Client: The target is the CBM20 domain of Aspergillus oryzae glucoamylase: CQVPTTVSVTFAVKATTVYGESIKIVGSISQLGSWNPSSATALNADSYTTDNPLWTGTINLPAGQSFEYKFIRVQNGAVTWESDPNRKYTVPSTCGVKSAVQSDVWR

The starting antibody Fv, numbered sequentially along each chain, is: VH: QVQLVQSGAEVKKPGASVKVSCKASGYLFEVNRHNWVRQAPGQGLEWMGWIWAILGLTNYAQKVQGRVTMTADTSTSTAYMDLRSLRSDDTAVYYCARQSQNIIDYDMGVWGQGTTVTVSS VL: DIVMTQTPLSLSVTPGQPASISCKSSQSGLFEEFYNSLYWYLQKPGQPPQLLIYKVSNRFSGVPDRFSGSGSGTDFTLKISRVEAEDVGIYYCMQENVRLRTFGQGTKVEIK

Consultant: All structures and binding outcomes here are predictions from modelled interfaces, not measurements.

Client: Do light-chain F34G and N36T impair binding?

Consultant: No, predicted binding improves slightly, and this becomes the working design. Neither original residue holds the target steadily, nor does light-chain Thr36, but light-chain Gly34 forms a backbone-to-backbone hydrogen bond with target Ala45. Glycine may let the loop approach more closely, though the replacements cannot be credited separately.

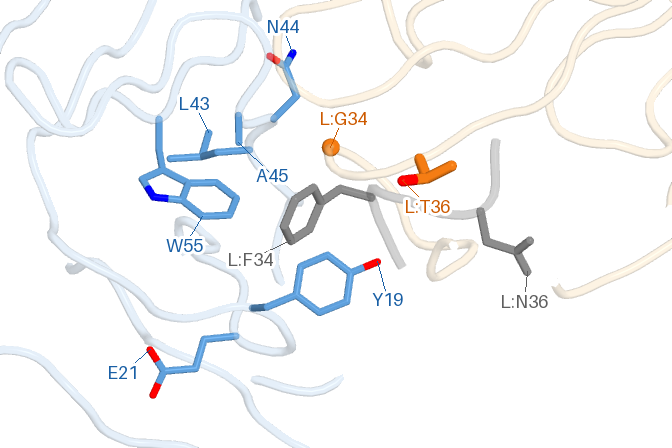
Light-chain F34G and N36T, old side chains gray and new orange, with target Tyr19, Ala45 and Trp55 in blue. In every panel, a dashed line is a polar contact in that particular model; the description keeps to bonds found in a majority of the models.

Client: So if I introduce heavy-chain V31H and R33T, does binding go down?

Consultant: Yes, it is predicted to drop sharply. Heavy-chain His31 adds hydrogen bonds to target Ser8 and Thr10, but Thr33 loses arginine's hold on the target, including the salt bridge to Asp46. That loss plausibly outweighs the gains.

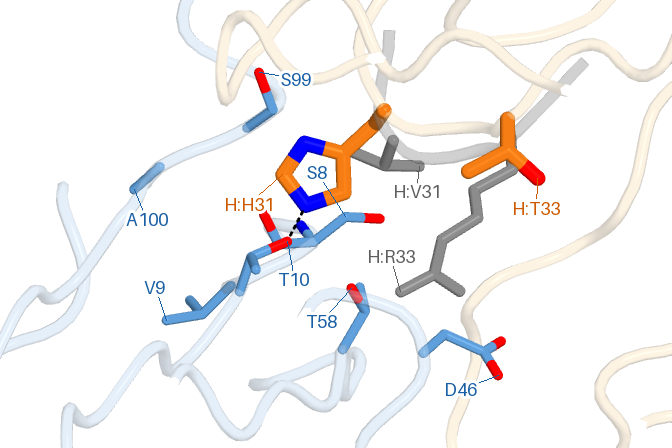
Heavy-chain V31H and R33T with target Ser8, Thr10 and Asp46.

Client: Are heavy-chain W52F and I103V with light-chain E96K likely to strengthen binding?

Consultant: Yes, likely, and all three join the working design. Light-chain Glu96 puts negative charge beside target Asp46, whereas lysine forms a salt bridge with it. Heavy-chain Phe52 and Val103 only graze the target. Turning repulsion into attraction is a natural explanation, although this candidate does not isolate it.

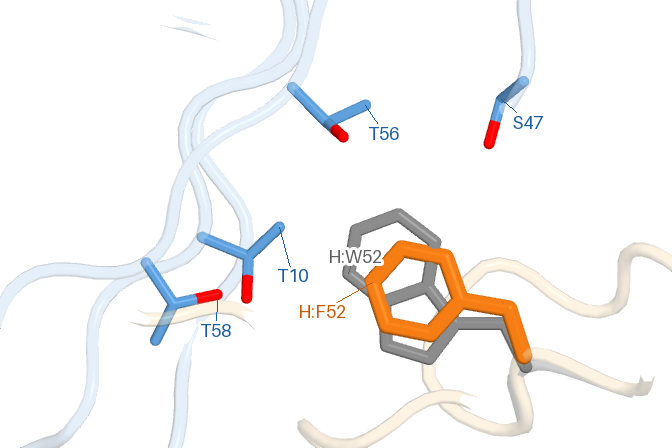
Heavy-chain W52F with target Thr10, Ser47 and Thr56.

Client: With light-chain E33Q, does the binder become less sticky?

Consultant: No, it is predicted to be about equally sticky, so the replacement is not kept. Glutamate hardly reaches target Ser22, while glutamine hydrogen-bonds to target Thr17 and rests against Ala45 and Tyr48. Losses elsewhere may offset this.

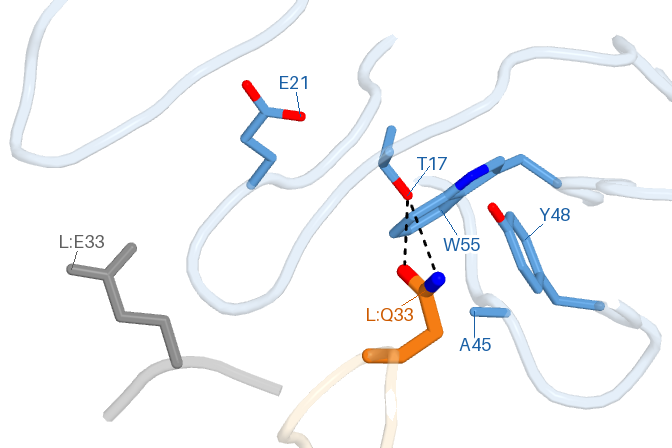
Light-chain E33Q with target Thr17, Ala45 and Tyr48.

Client: Relative to the working design, is the candidate with heavy-chain E30Y and W50R plus light-chain F31H tighter or looser?

Consultant: Far looser, by prediction. Heavy-chain Arg50 trades tryptophan's packing against target Ser47 for a bond to the Asp46 backbone. Heavy-chain Tyr30 still bonds to target Ser99, and light-chain position 31 stays marginal. Losing the tryptophan is a suspect, but only that.

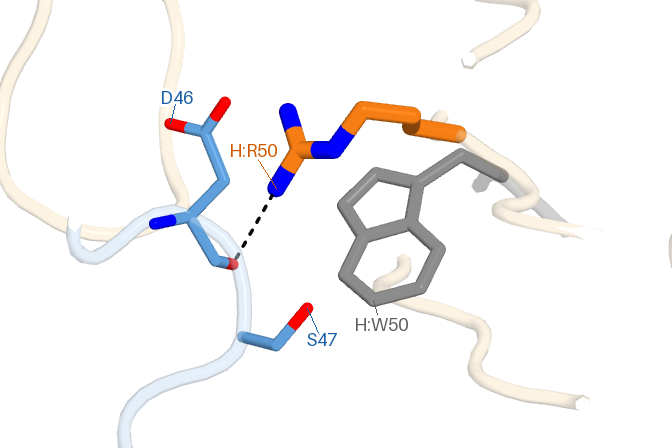
Heavy-chain W50R with target Asp46 and Ser47.

Client: Compare light-chain V98N with the working design: which binds more tightly?

Consultant: Neither; they look equivalent in the predictions. Asparagine keeps valine's contact with target Tyr48, bonds to its backbone and reaches target Asp46. However, the binder shifts, and heavy-chain Leu55 leaves target Thr10.

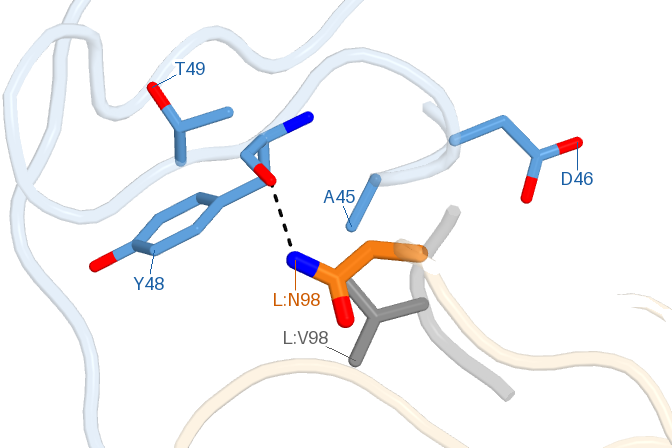
Light-chain V98N with target Asp46 and Tyr48.

Client: Do heavy-chain L28Y and light-chain V98L impair binding?

Consultant: No; predicted binding is left intact. Both larger side chains keep their partners, with tyrosine adding target Ser8 and leucine adding target Ala45. Meanwhile heavy-chain Arg33 loses its salt bridge to target Asp46, perhaps cancelling any benefit.

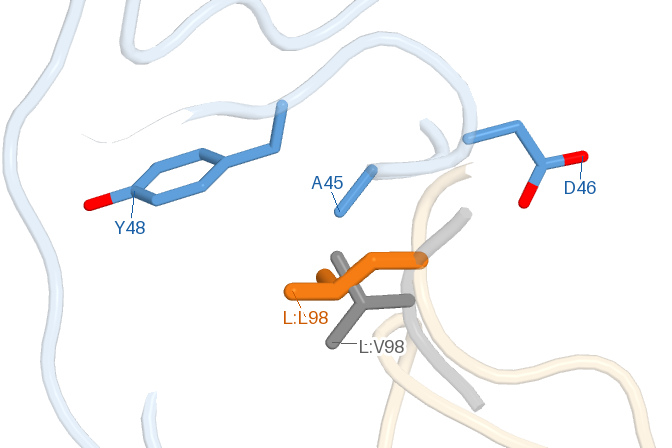
Light-chain V98L with target Ala45 and Tyr48.

Client: If I introduce heavy-chain Q101S with light-chain L30M and E33S, does binding go down?

Consultant: No, it is expected to hold steady. Heavy-chain Ser101 gives up hydrogen bonds to target Asn44 and Thr58, while light-chain Met30 and Ser33 gain bonds to target Tyr19 and Gly20, respectively. The exchange appears roughly even.

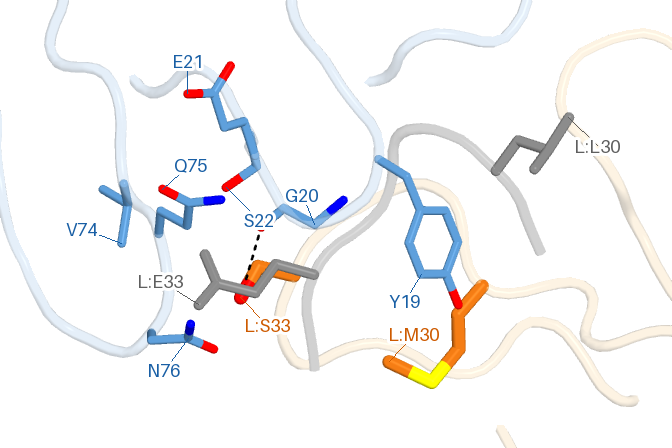
Light-chain E33S and L30M with target Tyr19, Gly20 and Ser22.

Client: Is heavy-chain F52Q likely to strengthen binding?

Consultant: No, it is predicted to weaken it. Phenylalanine brushes target Thr10, Ser47 and Thr56, glutamine only Ser47, and heavy-chain Val31 loses its packing against target Ser8 and Thr58. The ring may support the surrounding interface despite its light contacts.

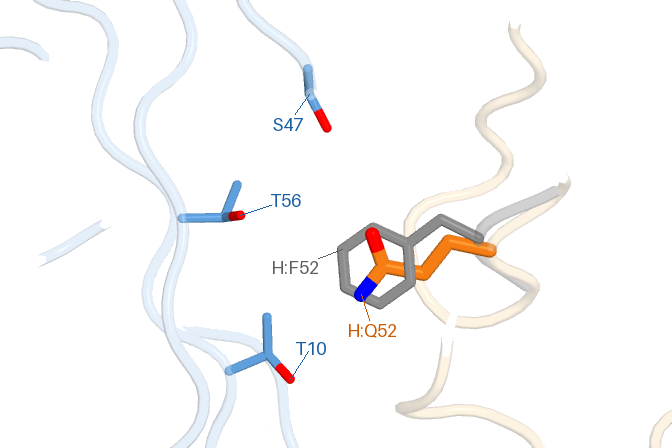
Heavy-chain F52Q with target Thr10, Ser47 and Thr56.

Client: With heavy-chain E30S and F52Y plus light-chain E33Y, does the binder become less sticky?

Consultant: No, about equally sticky as modelled. Heavy-chain Ser30 loses the hydrogen bond to target Ser99, but heavy-chain Tyr52 retains a ring and leans on target Thr56. Light-chain Tyr33 meets target Tyr48 and bonds to Thr50, possibly compensating.

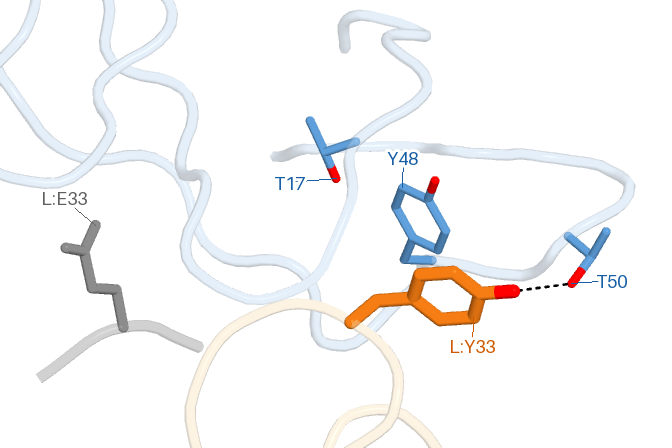
Light-chain E33Y with target Tyr48 and Thr50.

Client: Is light-chain E33V tighter or looser than the working design?

Consultant: Neither; computed affinity is about the same. Valine nestles against target Tyr19 and Trp55, which glutamate does not, but the binder repositions and heavy-chain Gln101 loses its bonds to target Asn44 and Thr58.

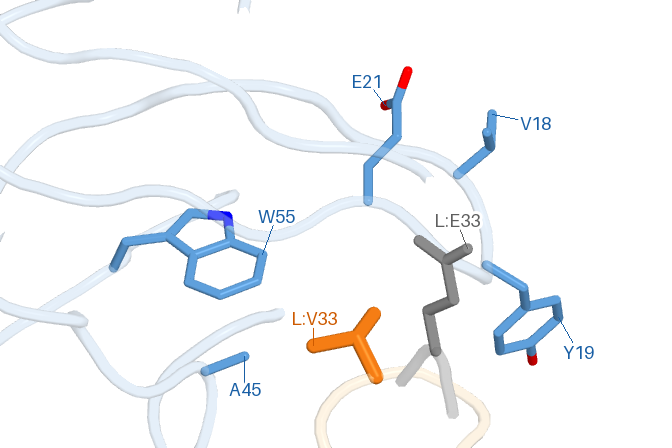
Light-chain E33V with target Tyr19 and Trp55.

Client: Which binds more tightly, heavy-chain L28M or the working design?

Consultant: The working design does, by prediction. Methionine keeps leucine's contact with target Lys98 and adds Ser8 and Ser99, so its own contacts do not explain the decline. Hydrogen bonds lost at heavy-chain Gln101 might contribute.

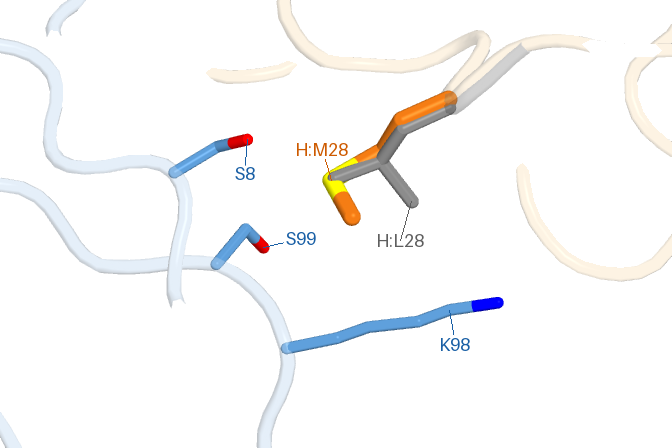
Heavy-chain L28M with target Ser8, Lys98 and Ser99.

Client: Does light-chain E33A impair binding?

Consultant: No; modelled binding is essentially unchanged. Alanine picks up target Tyr48 as light-chain Val98 lets go of it. With glutamine and valine also neutral, this position seems to have little preference.

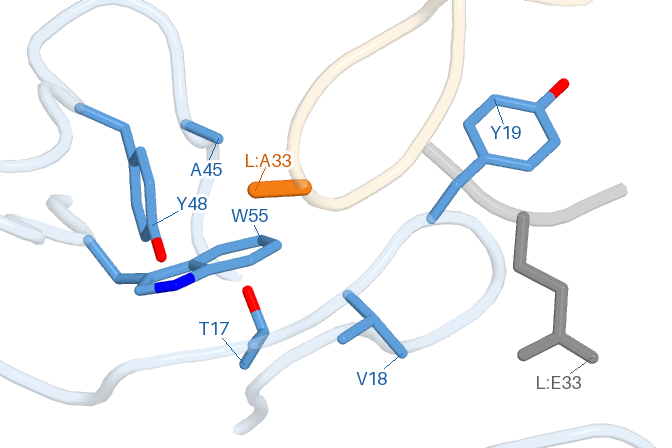
Light-chain E33A with target Tyr19, Ala45 and Tyr48.

Client: So if I introduce heavy-chain Q99K and light-chain E33L, does binding go down?

Consultant: Yes, predicted binding drops. Heavy-chain Lys99 replaces a hydrogen bond to target Asp46 with a salt bridge, and light-chain Leu33 lies against target Thr17 and Trp55. That aspartate already has positive partners, so another may crowd the site, though lysine's effect is not isolated.

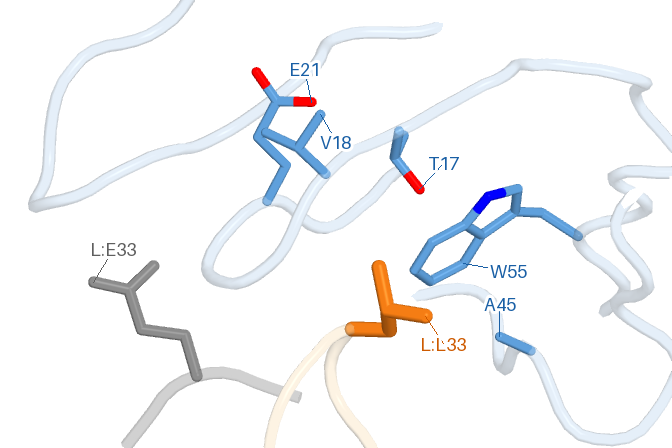
Light-chain E33L with target Thr17 and Trp55.

Client: Are heavy-chain E30H and W50Y with light-chain R99H likely to strengthen binding?

Consultant: No, they are expected to weaken it. Light-chain Arg99 stretches across target Ser47, Tyr48 and Thr49, whereas histidine only bonds to the Tyr48 backbone. Heavy-chain Tyr50 likewise swaps packing for hydrogen bonds, while heavy-chain His30 keeps target Ser99. Reduced packing along this target loop may be the cost.

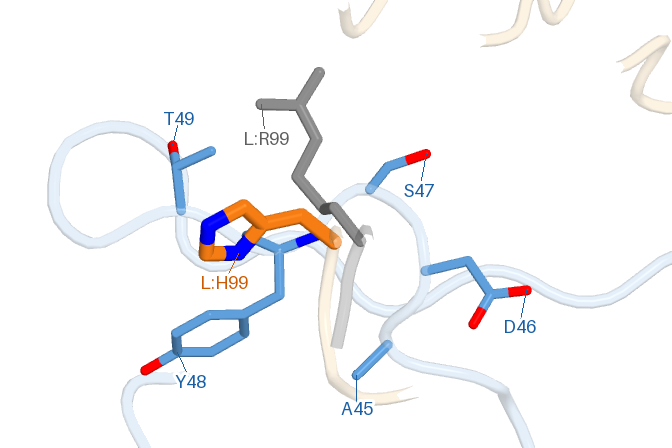
Light-chain R99H with target Ser47, Tyr48 and Thr49.

Client: With heavy-chain W50L and L55F, does the binder become less sticky?

Consultant: Yes, much less sticky in the predictions. Heavy-chain Phe55 adds target Ala12 and Thr56 to leucine's contacts, but heavy-chain Leu50 loses target Ser47 and the binder shifts. Every candidate lacking heavy-chain Trp50 fares worse, suggesting that its broad ring matters, although each carries other replacements.

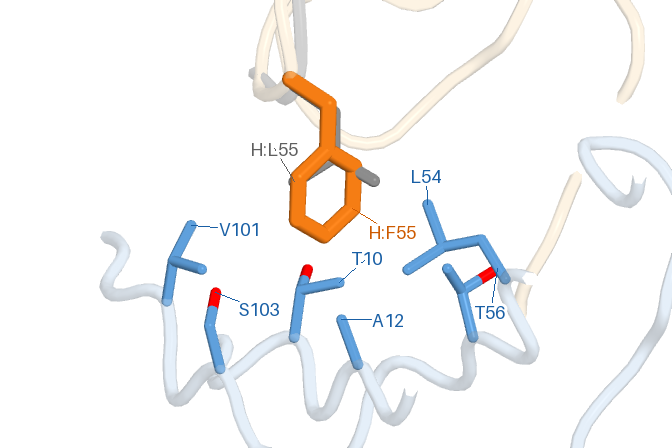
Heavy-chain L55F with target Thr10, Ala12, Thr56 and Val101.

Client: Relative to the working design, is heavy-chain L28D and Q101N plus light-chain G29P a tighter or looser combination?

Consultant: Looser, as computed. Heavy-chain Asp28 bonds to target Ser8 but abandons leucine's packing against target Lys98, forming no salt bridge in return. Light-chain Pro29 loses a faint contact with target Tyr19. Extra hydrogen bonds from heavy-chain Asn101 to target Thr56 and Thr58 apparently cannot compensate.

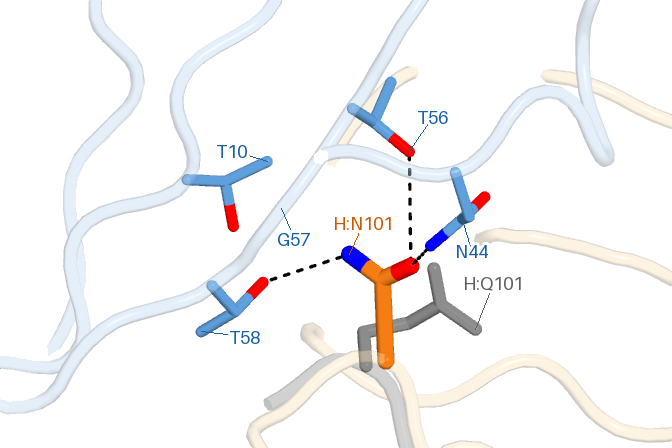
Heavy-chain Q101N with target Asn44, Thr56 and Thr58.

Client: Compare light-chain V56I with the working design: which binds more tightly?

Consultant: The V56I candidate, by a slight predicted margin, so it is kept. Neither valine nor isoleucine steadily touches the target, and heavy-chain Gln101 loses its bond to target Asn44. The contacts do not explain the gain.

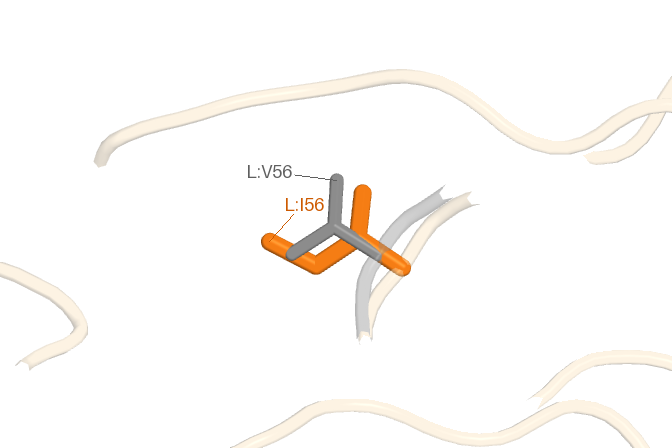
Light-chain V56I, with no target residue near enough to show.

Client: Which design is best overall?

Consultant: The one carrying heavy-chain W52F and I103V with light-chain F34G, N36T, V56I and E96K. Its interface is modelled confidently, and it is predicted to bind far better than the start: VH: QVQLVQSGAEVKKPGASVKVSCKASGYLFEVNRHNWVRQAPGQGLEWMGWIFAILGLTNYAQKVQGRVTMTADTSTSTAYMDLRSLRSDDTAVYYCARQSQNVIDYDMGVWGQGTTVTVSS VL: DIVMTQTPLSLSVTPGQPASISCKSSQSGLFEEGYTSLYWYLQKPGQPPQLLIYKISNRFSGVPDRFSGSGSGTDFTLKISRVEAEDVGIYYCMQKNVRLRTFGQGTKVEIK

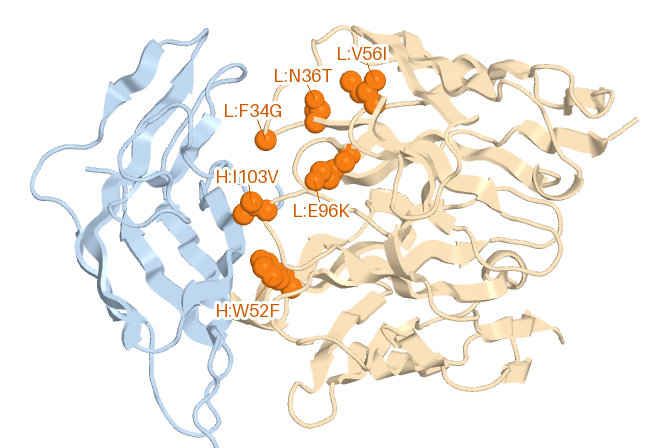
The final complex, target pale blue and binder pale orange, with side chains that differ from the start as orange spheres.

Client: What does this target want from a binder?

Consultant: The predictions favor positive charge around target Asp46, supplied by heavy-chain Arg33 and light-chain Lys96 and Arg101, with neutral heavy-chain Gln99 adding a hydrogen bond. They favor broad packing along target Ser47 to Thr49, from heavy-chain Trp50 and light-chain Val98 and Arg99.

Nearby, the small light-chain Gly34 meets the target's Ala45 backbone, while the ring of light-chain Tyr35 rests against target Tyr19 and Trp55. On the heavy-chain side, the predictions favor an aromatic residue at 52 and leucine at 28, against target Lys98, with hydrophobic Ile54 and Leu55 covering target Val101.

They appear to disfavor an acid at light-chain 96, lysine at heavy-chain 99, and giving up heavy-chain Arg33 or Trp50, though these lessons come from combined replacements. Light-chain position 33 accepts varied side chains, but its added contacts bring no predicted gain.